The target is the Ig-like C2-type domain of human macrophage colony-stimulating factor 1 receptor.

Target sequence: AYLNLSSEQNLIQEVTVGEGLNLKVMVEAYPGLQGFNWTYLGPFSDHQPEPKLANATTKDTYRHTFTLSLPRLKPSEAGRYSFLARNPGGWRALTFELTLR

Starting binder, a nanobody, with both chains numbered sequentially: QVQLAESGGGLVQPGGSLRLSCSASGGGLRPNEEGWYRQAPGKQRELVASIFLTSSGVTNYADSVKGRFTISRDNVEKRVYLEMNNLKPEDTAVYYCNARIATTEYWGQGTQVTVSS

Predicted structure:
């Protein structure tokens, strides 16, 4: 069993209020995923933002791309975002940190 | 700091039922995943059931409890439950509530479940 999470993006990013932002995680998993999600960890809001979420299976059947999109970044949406996934081999997480310019 | 507290454990005869409850205090963060683990004497801690905190609410169960145990979450009260039916002596263990937030795990103190005639 294996589970690997990665991103081509820097995990720490300097971002600008009002601009669009996409966070992407690539996942390789065998056996298949049992669950996954994104969660906002603060600190600039106590509420979960309402980003657009998308996923797709890429070129082979056990590779996936998960995207979190904030089309017009608010200051309250800066901070940390975690993606976590699980399969029979265990669980893994990646955390992005968005710092305001 | 997130603090987790379990309740609902006890002594029950084989074939009986129990409902465990877990509450969270501190923090205010939404975990990626919450779950129940158990540890019997001399054994390693093992996953019993987990639930992902999304609109879909995907759940997972250990093979040994499928069909007998049900994990659920009350999103209003932010409590996680484990309904345990048709309990067997091998279910005897300390049951722990768990939450995963990014790479960090939080654990409760545990509640003893004993299944004995």
């Amino acid at each position: 069993a294996y589970l690997n999470l990665s991103s081509e993006q820097n995990l720490i990013q300097e971002v600008t209020v009002g601009e669009g932002l996409n966070l992407k995680v690539m996942v390789e998993a065998y056996p298949g995923l049992q669950g996954f999600n994104w969660t906002y960890l603060g600190p600039f809001s106590d509420h979960q933002p309402e980003p657009k979420l998308a996923n797709a299976t890429t070129k082979d059947t056990y590779r996936h791309t998960f995207t979190l999109s904030l089309p017009r970044l608010k200051p309250s949406e800066a901070g940390r975002y975690s993606f976590l996934a699980r399969n029979p081999g265990g669980w893994r997480a990646l955390t992005f940190e968005l710092t305001l310019r | 700091q997130v603090q987790l507290a379990e309740s609902g454990g006890g002594l029950v005869q084989p074939g009986g039922s129990l409902r465990l409850s877990c509450s969270a205090s501190g923090g205010g963060l939404r975990p990626n995943e919450e779950g129940w683990y158990r540890q019997a004497p001399g054994k390693q801690r093992e996953l019993v059931a987990s639930i992902f905190l999304t609109s879909s609410g995907v759940t997972n169960y250990a093979d040994s409890v499928k069909g007998r145990f049900t994990i659920s979450r009350d999103n209003v009260e932010k409590r996680v439950y484990l309904e345990m039916n048709n309990l067997k002596p091998e279910d005897t263990a300390v049951y722990y509530c768990n939450a995963r937030i990014a790479t960090t795990e939080y654990w409760g103190q545990g509640t003893q479940v004993t299944v004995s005639s």

Every structure and every binding outcome below is computed from a modelled interface, not measured.

## Trial 1: F52S and I101L

This trial makes two replacements in the starting design. F52, in the binder's CDR2, lies against G35, F36, N37, L84 and R86 of the target. I101, in CDR3, rests on the target's L41. Serine is small and polar; leucine stays greasy and close in size to isoleucine.

Computed binding goes down sharply, so the starting design remains the current lead. The model settles on no reliable placement for the variant, which leaves no new contacts to read. Losing the broad aromatic face of F52 is a likely cause, but the pair is not separated.

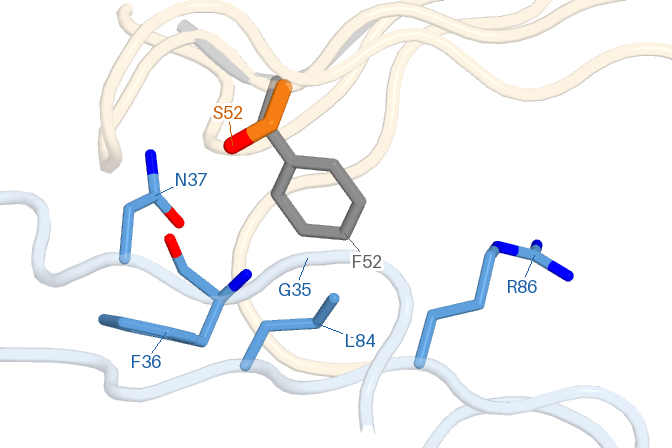
Close-up of F52S laid onto the earlier design's pose, with the old side chain gray, the new one orange, and target residues G35, F36, N37, L84 and R86 blue. In every panel, a dashed line is a polar contact in that particular model; only those that persist from model to model count as bonds in the text.

## Trial 2: R100P and I101V

Both replacements fall in CDR3. In the current lead, R100 lies against the target's L84 and W91, with its positive charge near that of R86. I101 again rests on L41.

Predicted binding is essentially unchanged, and the current lead stays. P100 keeps its contact with L84 and W91, while the shorter V101 only grazes L41. Nearby, the side chain of R30 trades its hydrogen bond to the backbone of W38 for ones to the backbones of Y40 and S45. Removing a positive charge near R86 may offset the weaker touch on L41, though the trial cannot show this.

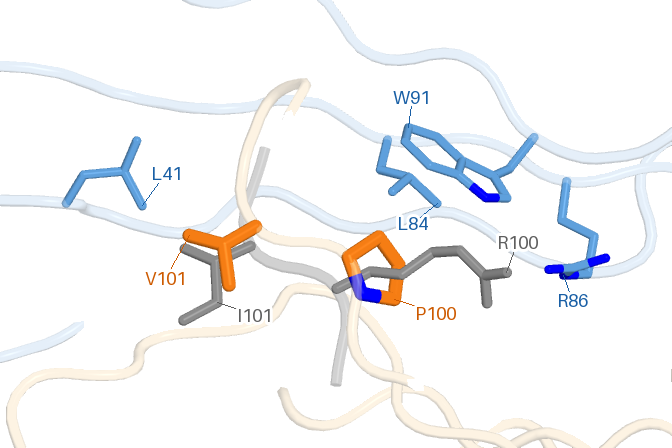
Close-up of R100P and I101V with target residues L41, L84, R86 and W91.

## Trial 3: R30N and A102M

R30, in CDR1, is well connected in the current lead: its side chain hydrogen-bonds to T39 and to the backbone of W38, its own backbone bonds to T39, and it lies against Q48. A102, in CDR3, makes only slight contact with L41, S82, L84, W91, A93 and T95. Asparagine is shorter than arginine, and methionine is much larger than alanine.

The pair is predicted to be very harmful, and the current lead is kept. No dependable pose emerges, so the new contacts are unknown. Crowding by M102 is one plausible reason; the change at R30 could also contribute.

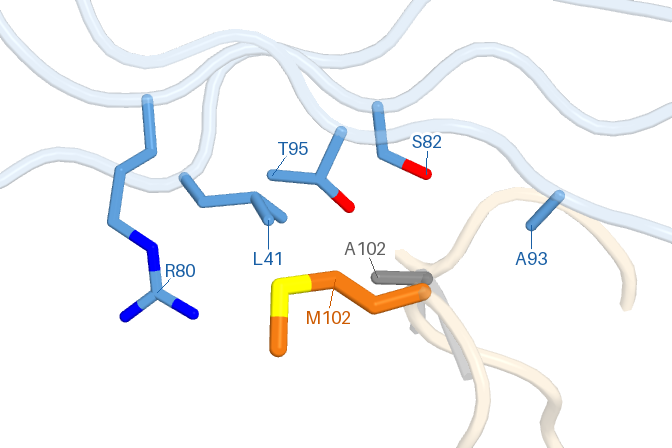
Close-up of A102M with target residues L41, R80, S82, A93 and T95.

## Trial 4: N32D

This single replacement is in CDR1. The backbone of N32 hydrogen-bonds to the target's N37, its side chain bonds to N37 and S82, and it also touches T39 and L84. Aspartate has nearly the same size and shape but carries a negative charge.

Predicted affinity falls steeply, and the current lead does not change. The model offers no trustworthy pose for D32. Because size barely differs, the likely problem is the charge, set where the neutral, polar N37 and S82 had been paired with a neutral amide.

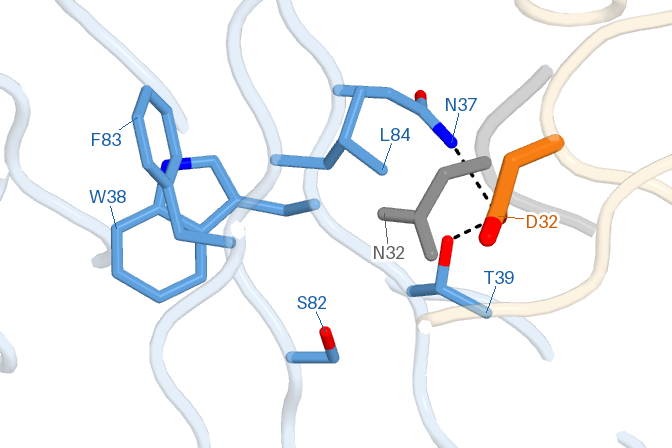
Close-up of N32D with target residues N37, W38, T39, S82, F83 and L84.

## Trial 5: A102F

Here A102 is replaced alone. In the current lead its small side chain lightly meets L41, S82, L84, W91, A93 and T95 of the target. Phenylalanine brings a large aromatic ring to the same place.

The replacement is predicted to destabilize the complex strongly, so the current lead stands. The variant has no reliable modelled placement. With nothing else altered, the probable reason is size: a position ringed by so many target residues seems to have little room for a bulky group.

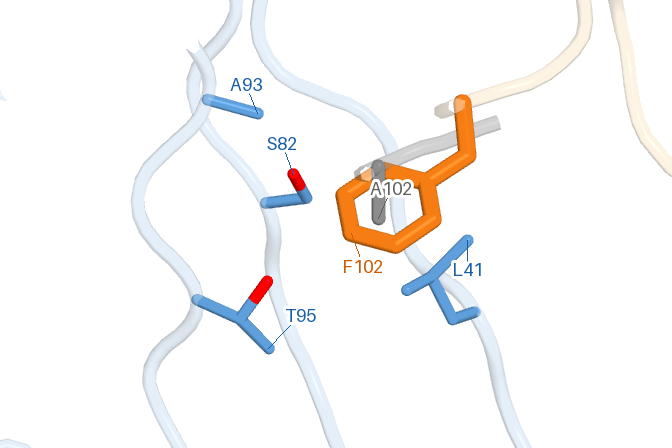
Close-up of A102F with target residues L41, S82, A93 and T95.

## Trial 6: L29D and F52W

L29, in CDR1, rests on the target's L41, one greasy side chain against another. F52, in CDR2, covers G35, F36, N37, L84 and R86. The first replacement introduces a negative charge; the second keeps an aromatic ring but enlarges it.

Computed binding drops a long way, and the current lead is retained. Neither new side chain can be placed with confidence. A charged D29 is a poor match for greasy L41, and W52 may be too large for its site, but the trial does not say which matters more.

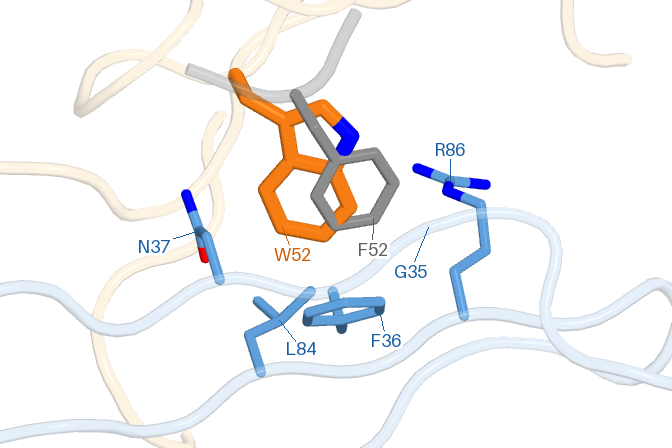
Close-up of F52W with target residues G35, F36, N37, L84 and R86.

## Trial 7: R30L and E33W

Both replacements are in CDR1. R30 hydrogen-bonds to T39 and the W38 backbone and lies against Q48. E33 forms a salt bridge with the target's R86 and also rests against it. Leucine and tryptophan are both uncharged.

Predicted binding is greatly reduced, and the current lead carries on. The modelled pose is too uncertain to supply new contacts. Loss of the negative charge facing R86 is a reasonable suspect, although R30L changes at the same time.

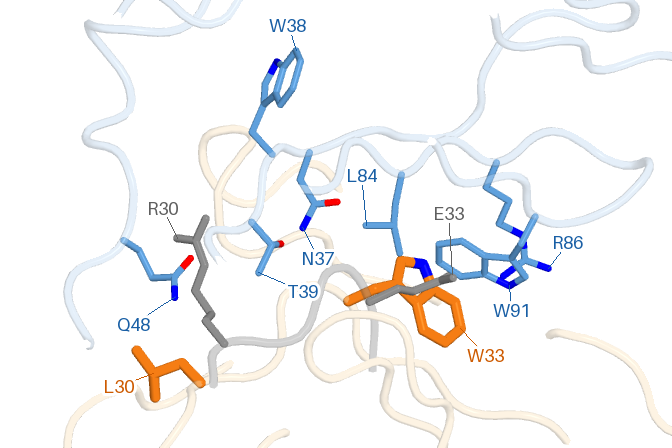
Close-up of E33W and R30L with target residues N37, W38, T39, Q48, L84, R86 and W91.

## Trial 8: N32Q

Position 32 is replaced alone again. N32 bonds to N37 through its backbone and to N37 and S82 through its side chain, while touching T39 and L84. Glutamine keeps the neutral amide and adds length.

Predicted affinity rises, and the N32Q design becomes the current lead. Q32 keeps all those contacts, adds side-chain hydrogen bonds to the backbones of N37 and S82, and now lies against N37 too. The side chain of N60 gains a bond to the backbone of Q34. In exchange, L29 leaves L41, and R30 loses its bond to the W38 backbone and its own backbone's bond to T39. The longer amide probably helps by reaching more polar partners.

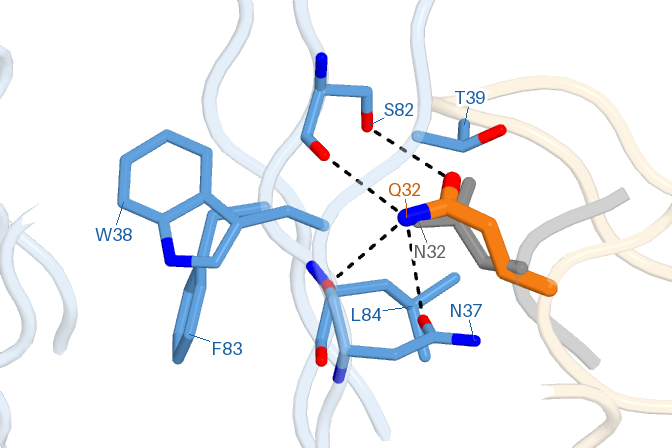
Close-up of N32Q with target residues N37, W38, T39, S82, F83 and L84.

## Trial 9: A102T

Working from the N32Q design, this trial replaces A102, which still makes only light contact with L41, S82, L84, W91, A93 and T95. Threonine is modestly larger and adds a hydroxyl.

The replacement is predicted to be very harmful, so the current lead is unchanged. T102 now rests firmly on L41, yet the backbone hydrogen bond from Q32 to N37 disappears. The added bulk may disturb the fit nearby, a reading that also suits phenylalanine's result here.

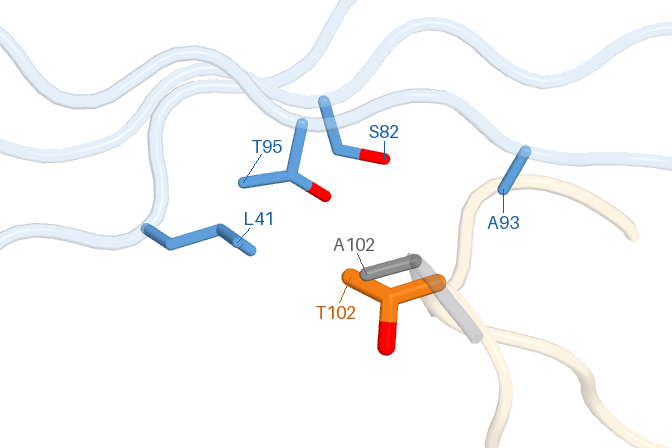
Close-up of A102T with target residues L41, S82, A93 and T95.

## Trial 10: R100T and E105K

Both residues are in CDR3, and both lie against the target's W91. R100 also keeps its positive charge near R86. Threonine is shorter and uncharged, while lysine turns the negative charge at 105 into a positive one.

Computed binding falls heavily, and the current lead holds its place. No new contacts can be trusted, as the pose is unresolved. Reversing the charge at 105, in a site that already contains the target's positive R86, may be costly. The part played by T100 remains open.

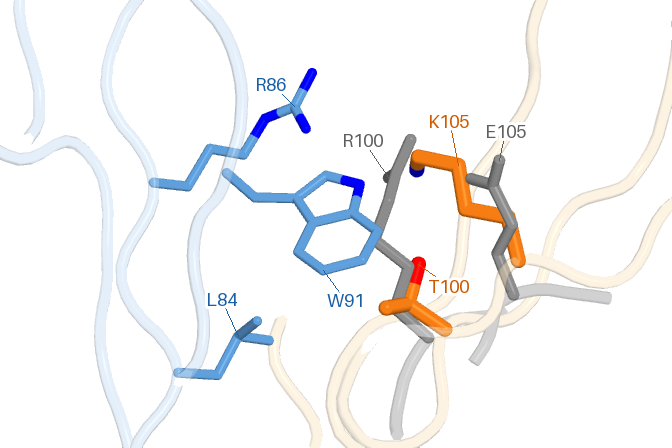
Close-up of R100T and E105K with target residues L84, R86 and W91.

## Trial 11: F52Q and R100V

F52 now lies against G35, F36, L84 and R86, and R100 rests on W91 with its charge near R86. Glutamine is polar and flexible where phenylalanine is aromatic; valine is short, greasy and uncharged.

The pair is predicted to destabilize the complex severely, and the current lead remains. The model cannot place either new side chain reliably. Q52 would probably cover the greasy parts of this surface less well than an aromatic ring, but V100 may share the blame.

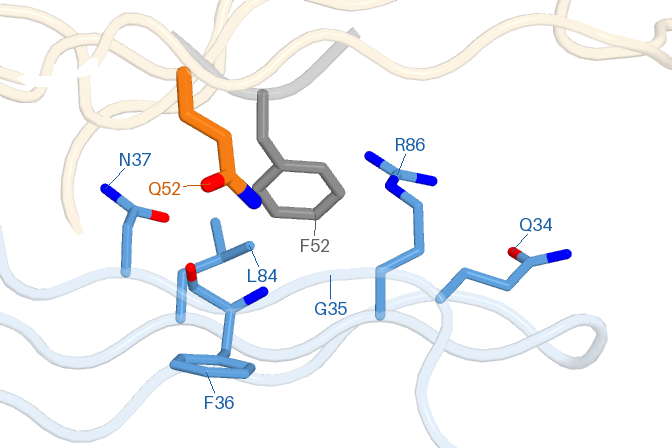
Close-up of F52Q with target residues Q34, G35, F36, N37, L84 and R86.

## Trial 12: T54W

T54, in CDR2, is a small residue resting against the target's N37. Tryptophan, replacing it alone, is far larger and aromatic.

Predicted binding is reduced by a wide margin, leaving the current lead in place. W54 lies against Q48 instead of N37, and the side chain of R30 gains hydrogen bonds to the backbones of Y40 and D46. These contacts do not explain so large a loss. Strain from fitting the bulky ring is possible, but it is not visible in them.

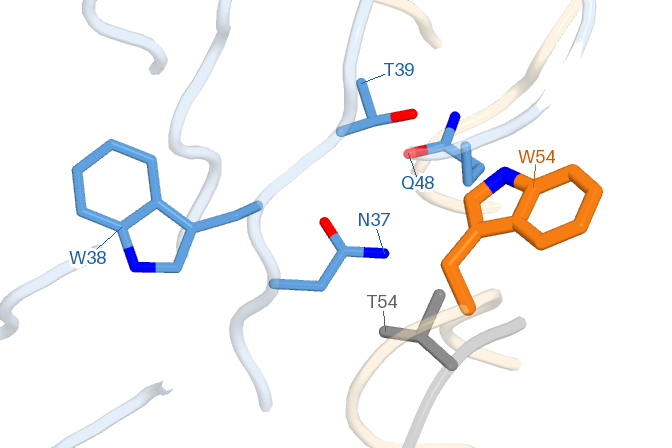
Close-up of T54W with target residues N37, W38, T39 and Q48.

## Trial 13: R100K and T103D

In CDR3, R100 rests on W91 with its charge near R86, and T103 just grazes W91 and A93. Lysine keeps the positive charge on a slimmer side chain; aspartate introduces a negative one.

Computed binding goes up, and the design with both replacements becomes the current lead. K100 touches L84 as well as W91, still with its charge near R86, while D103 merely grazes the same two residues as before. The N60 bond to the Q34 backbone and the I101 contact with L41 are lost. Better contact by K100 may contribute, but the gain belongs to the pair.

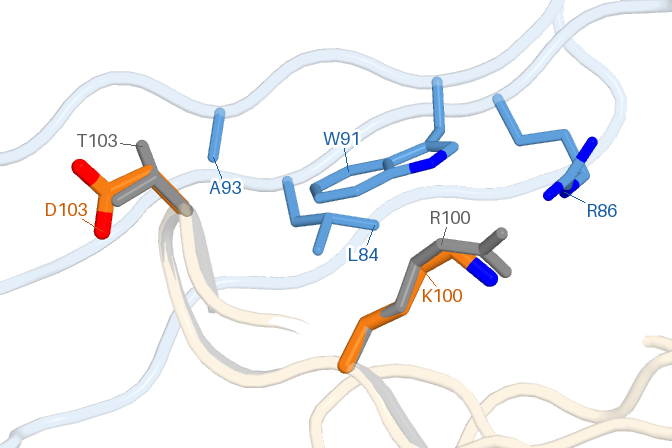
Close-up of R100K and T103D with target residues L84, R86, W91 and A93.

## Trial 14: F52A and L53A

These neighbors sit in CDR2. F52 covers G35, F36, L84 and R86, while L53 hydrogen-bonds to N37 through its backbone. Alanine trims both side chains to a single methyl group.

Predicted affinity drops drastically, and the current lead is kept. The binder shifts on the target: A52 only skims N37, and the backbone of A53 bonds to T39 instead. L29 reaches R80 and R30 reaches L41, but Q32 loses its contact with N37 and its bond to the S82 backbone, and E33 no longer rests against R86. Without the bulk of F52, the original placement is probably harder to hold.

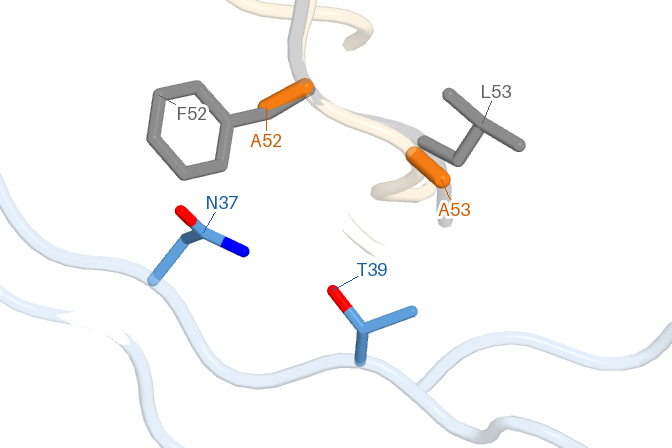
Close-up of F52A and L53A, the old binder laid onto the new pose, with target residues N37 and T39.

## Trial 15: Q32M and T104L

Q32, in CDR1, combines backbone and side-chain hydrogen bonds to N37 and S82 with contacts to T39 and L84. T104, in CDR3, only brushes W91. Both replacements are greasier than the residues they remove.

The pair is predicted to be harmful, so the current lead stays. M32 keeps its backbone bond to N37 and touches N37, W38, T39, S82, F83 and L84, but its side-chain hydrogen bonds are gone. L104 still only brushes W91. Wider greasy contact probably does not repay the lost polar pairing, though L104 is not tested separately.

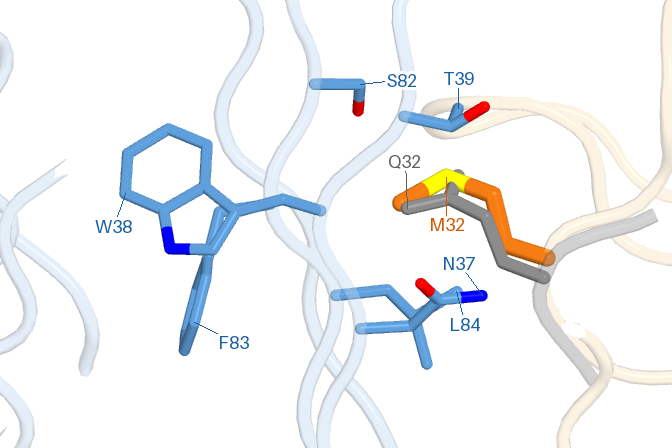
Close-up of Q32M with target residues N37, W38, T39, S82, F83 and L84.

## Trial 16: R30G and T54N

By now R30, in CDR1, makes only faint contact with T39 and Q48, and T54, in CDR2, hardly meets N37. Glycine removes the whole side chain at 30; asparagine places a compact amide at 54.

Predicted binding is improved, and this design becomes the current lead. N54 hydrogen-bonds to T39 and lies against Q48. G30 lightly meets T39 and L41, while L29 gains Y40, D46 and H47. Q32 gives up its contact with N37. The polar match at N54 is a likely benefit, but the two replacements are not separated.

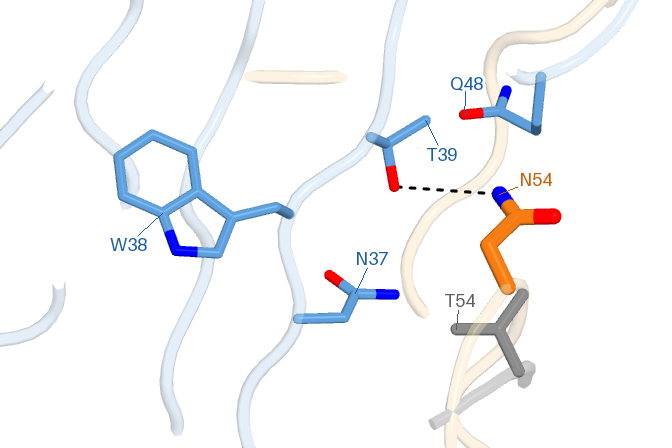
Close-up of T54N with target residues N37, W38, T39 and Q48.

## The overall best

The last lead is the best design overall. It carries R30G, N32Q, T54N, R100K and T103D, and its computed binding is far better than the starting design's, with a confidently modelled interface.

Final binder sequence: QVQLAESGGGLVQPGGSLRLSCSASGGGLGPQEEGWYRQAPGKQRELVASIFLNSSGVTNYADSVKGRFTISRDNVEKRVYLEMNNLKPEDTAVYYCNAKIADTEYWGQGTQVTVSS

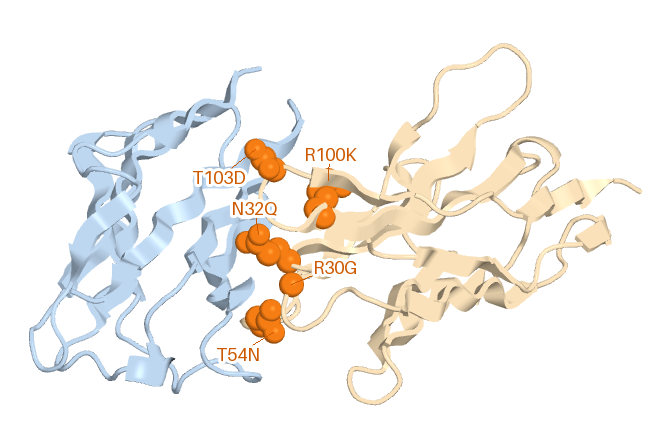
The whole final complex, with the target pale blue, the binder pale orange, and the side chains that differ from the start as orange spheres.

## What this target wants from a binder

The predictions favor an aromatic anchor at 52, specifically phenylalanine, over G35, F36, L84 and R86. Serine, tryptophan, glutamine and alanine all appear in strongly unfavorable pairs, so the pattern is consistent, though never isolated.

At 32, they favor a long, neutral amide facing N37 and S82. Glutamine improves on asparagine, and aspartate alone is very harmful; methionine also loses, within a pair. At 102, alanine should stay: threonine and phenylalanine each fail alone, and methionine fails in company.

E33 offers a negative charge to R86 and is worth keeping, although its only replacement is tested beside R30L. Near L84 and W91, lysine at 100 is favored together with D103. Proline there is roughly harmless alongside V101, so a positive charge at 100 does not look essential. E105 also merits keeping, on the weaker evidence of one pair.

At 54, a compact polar residue suits T39 and Q48, whereas tryptophan is to be avoided. Position 30 can be glycine in the best design, so its side chain seems dispensable there. Greasy residues at 29 and 101 suit the surface around L41, with the evidence again coming from pairs. Overall, the predictions favor keeping the aromatic anchor, matching polar groups with neutral amides, and avoiding bulk at 102 and 54.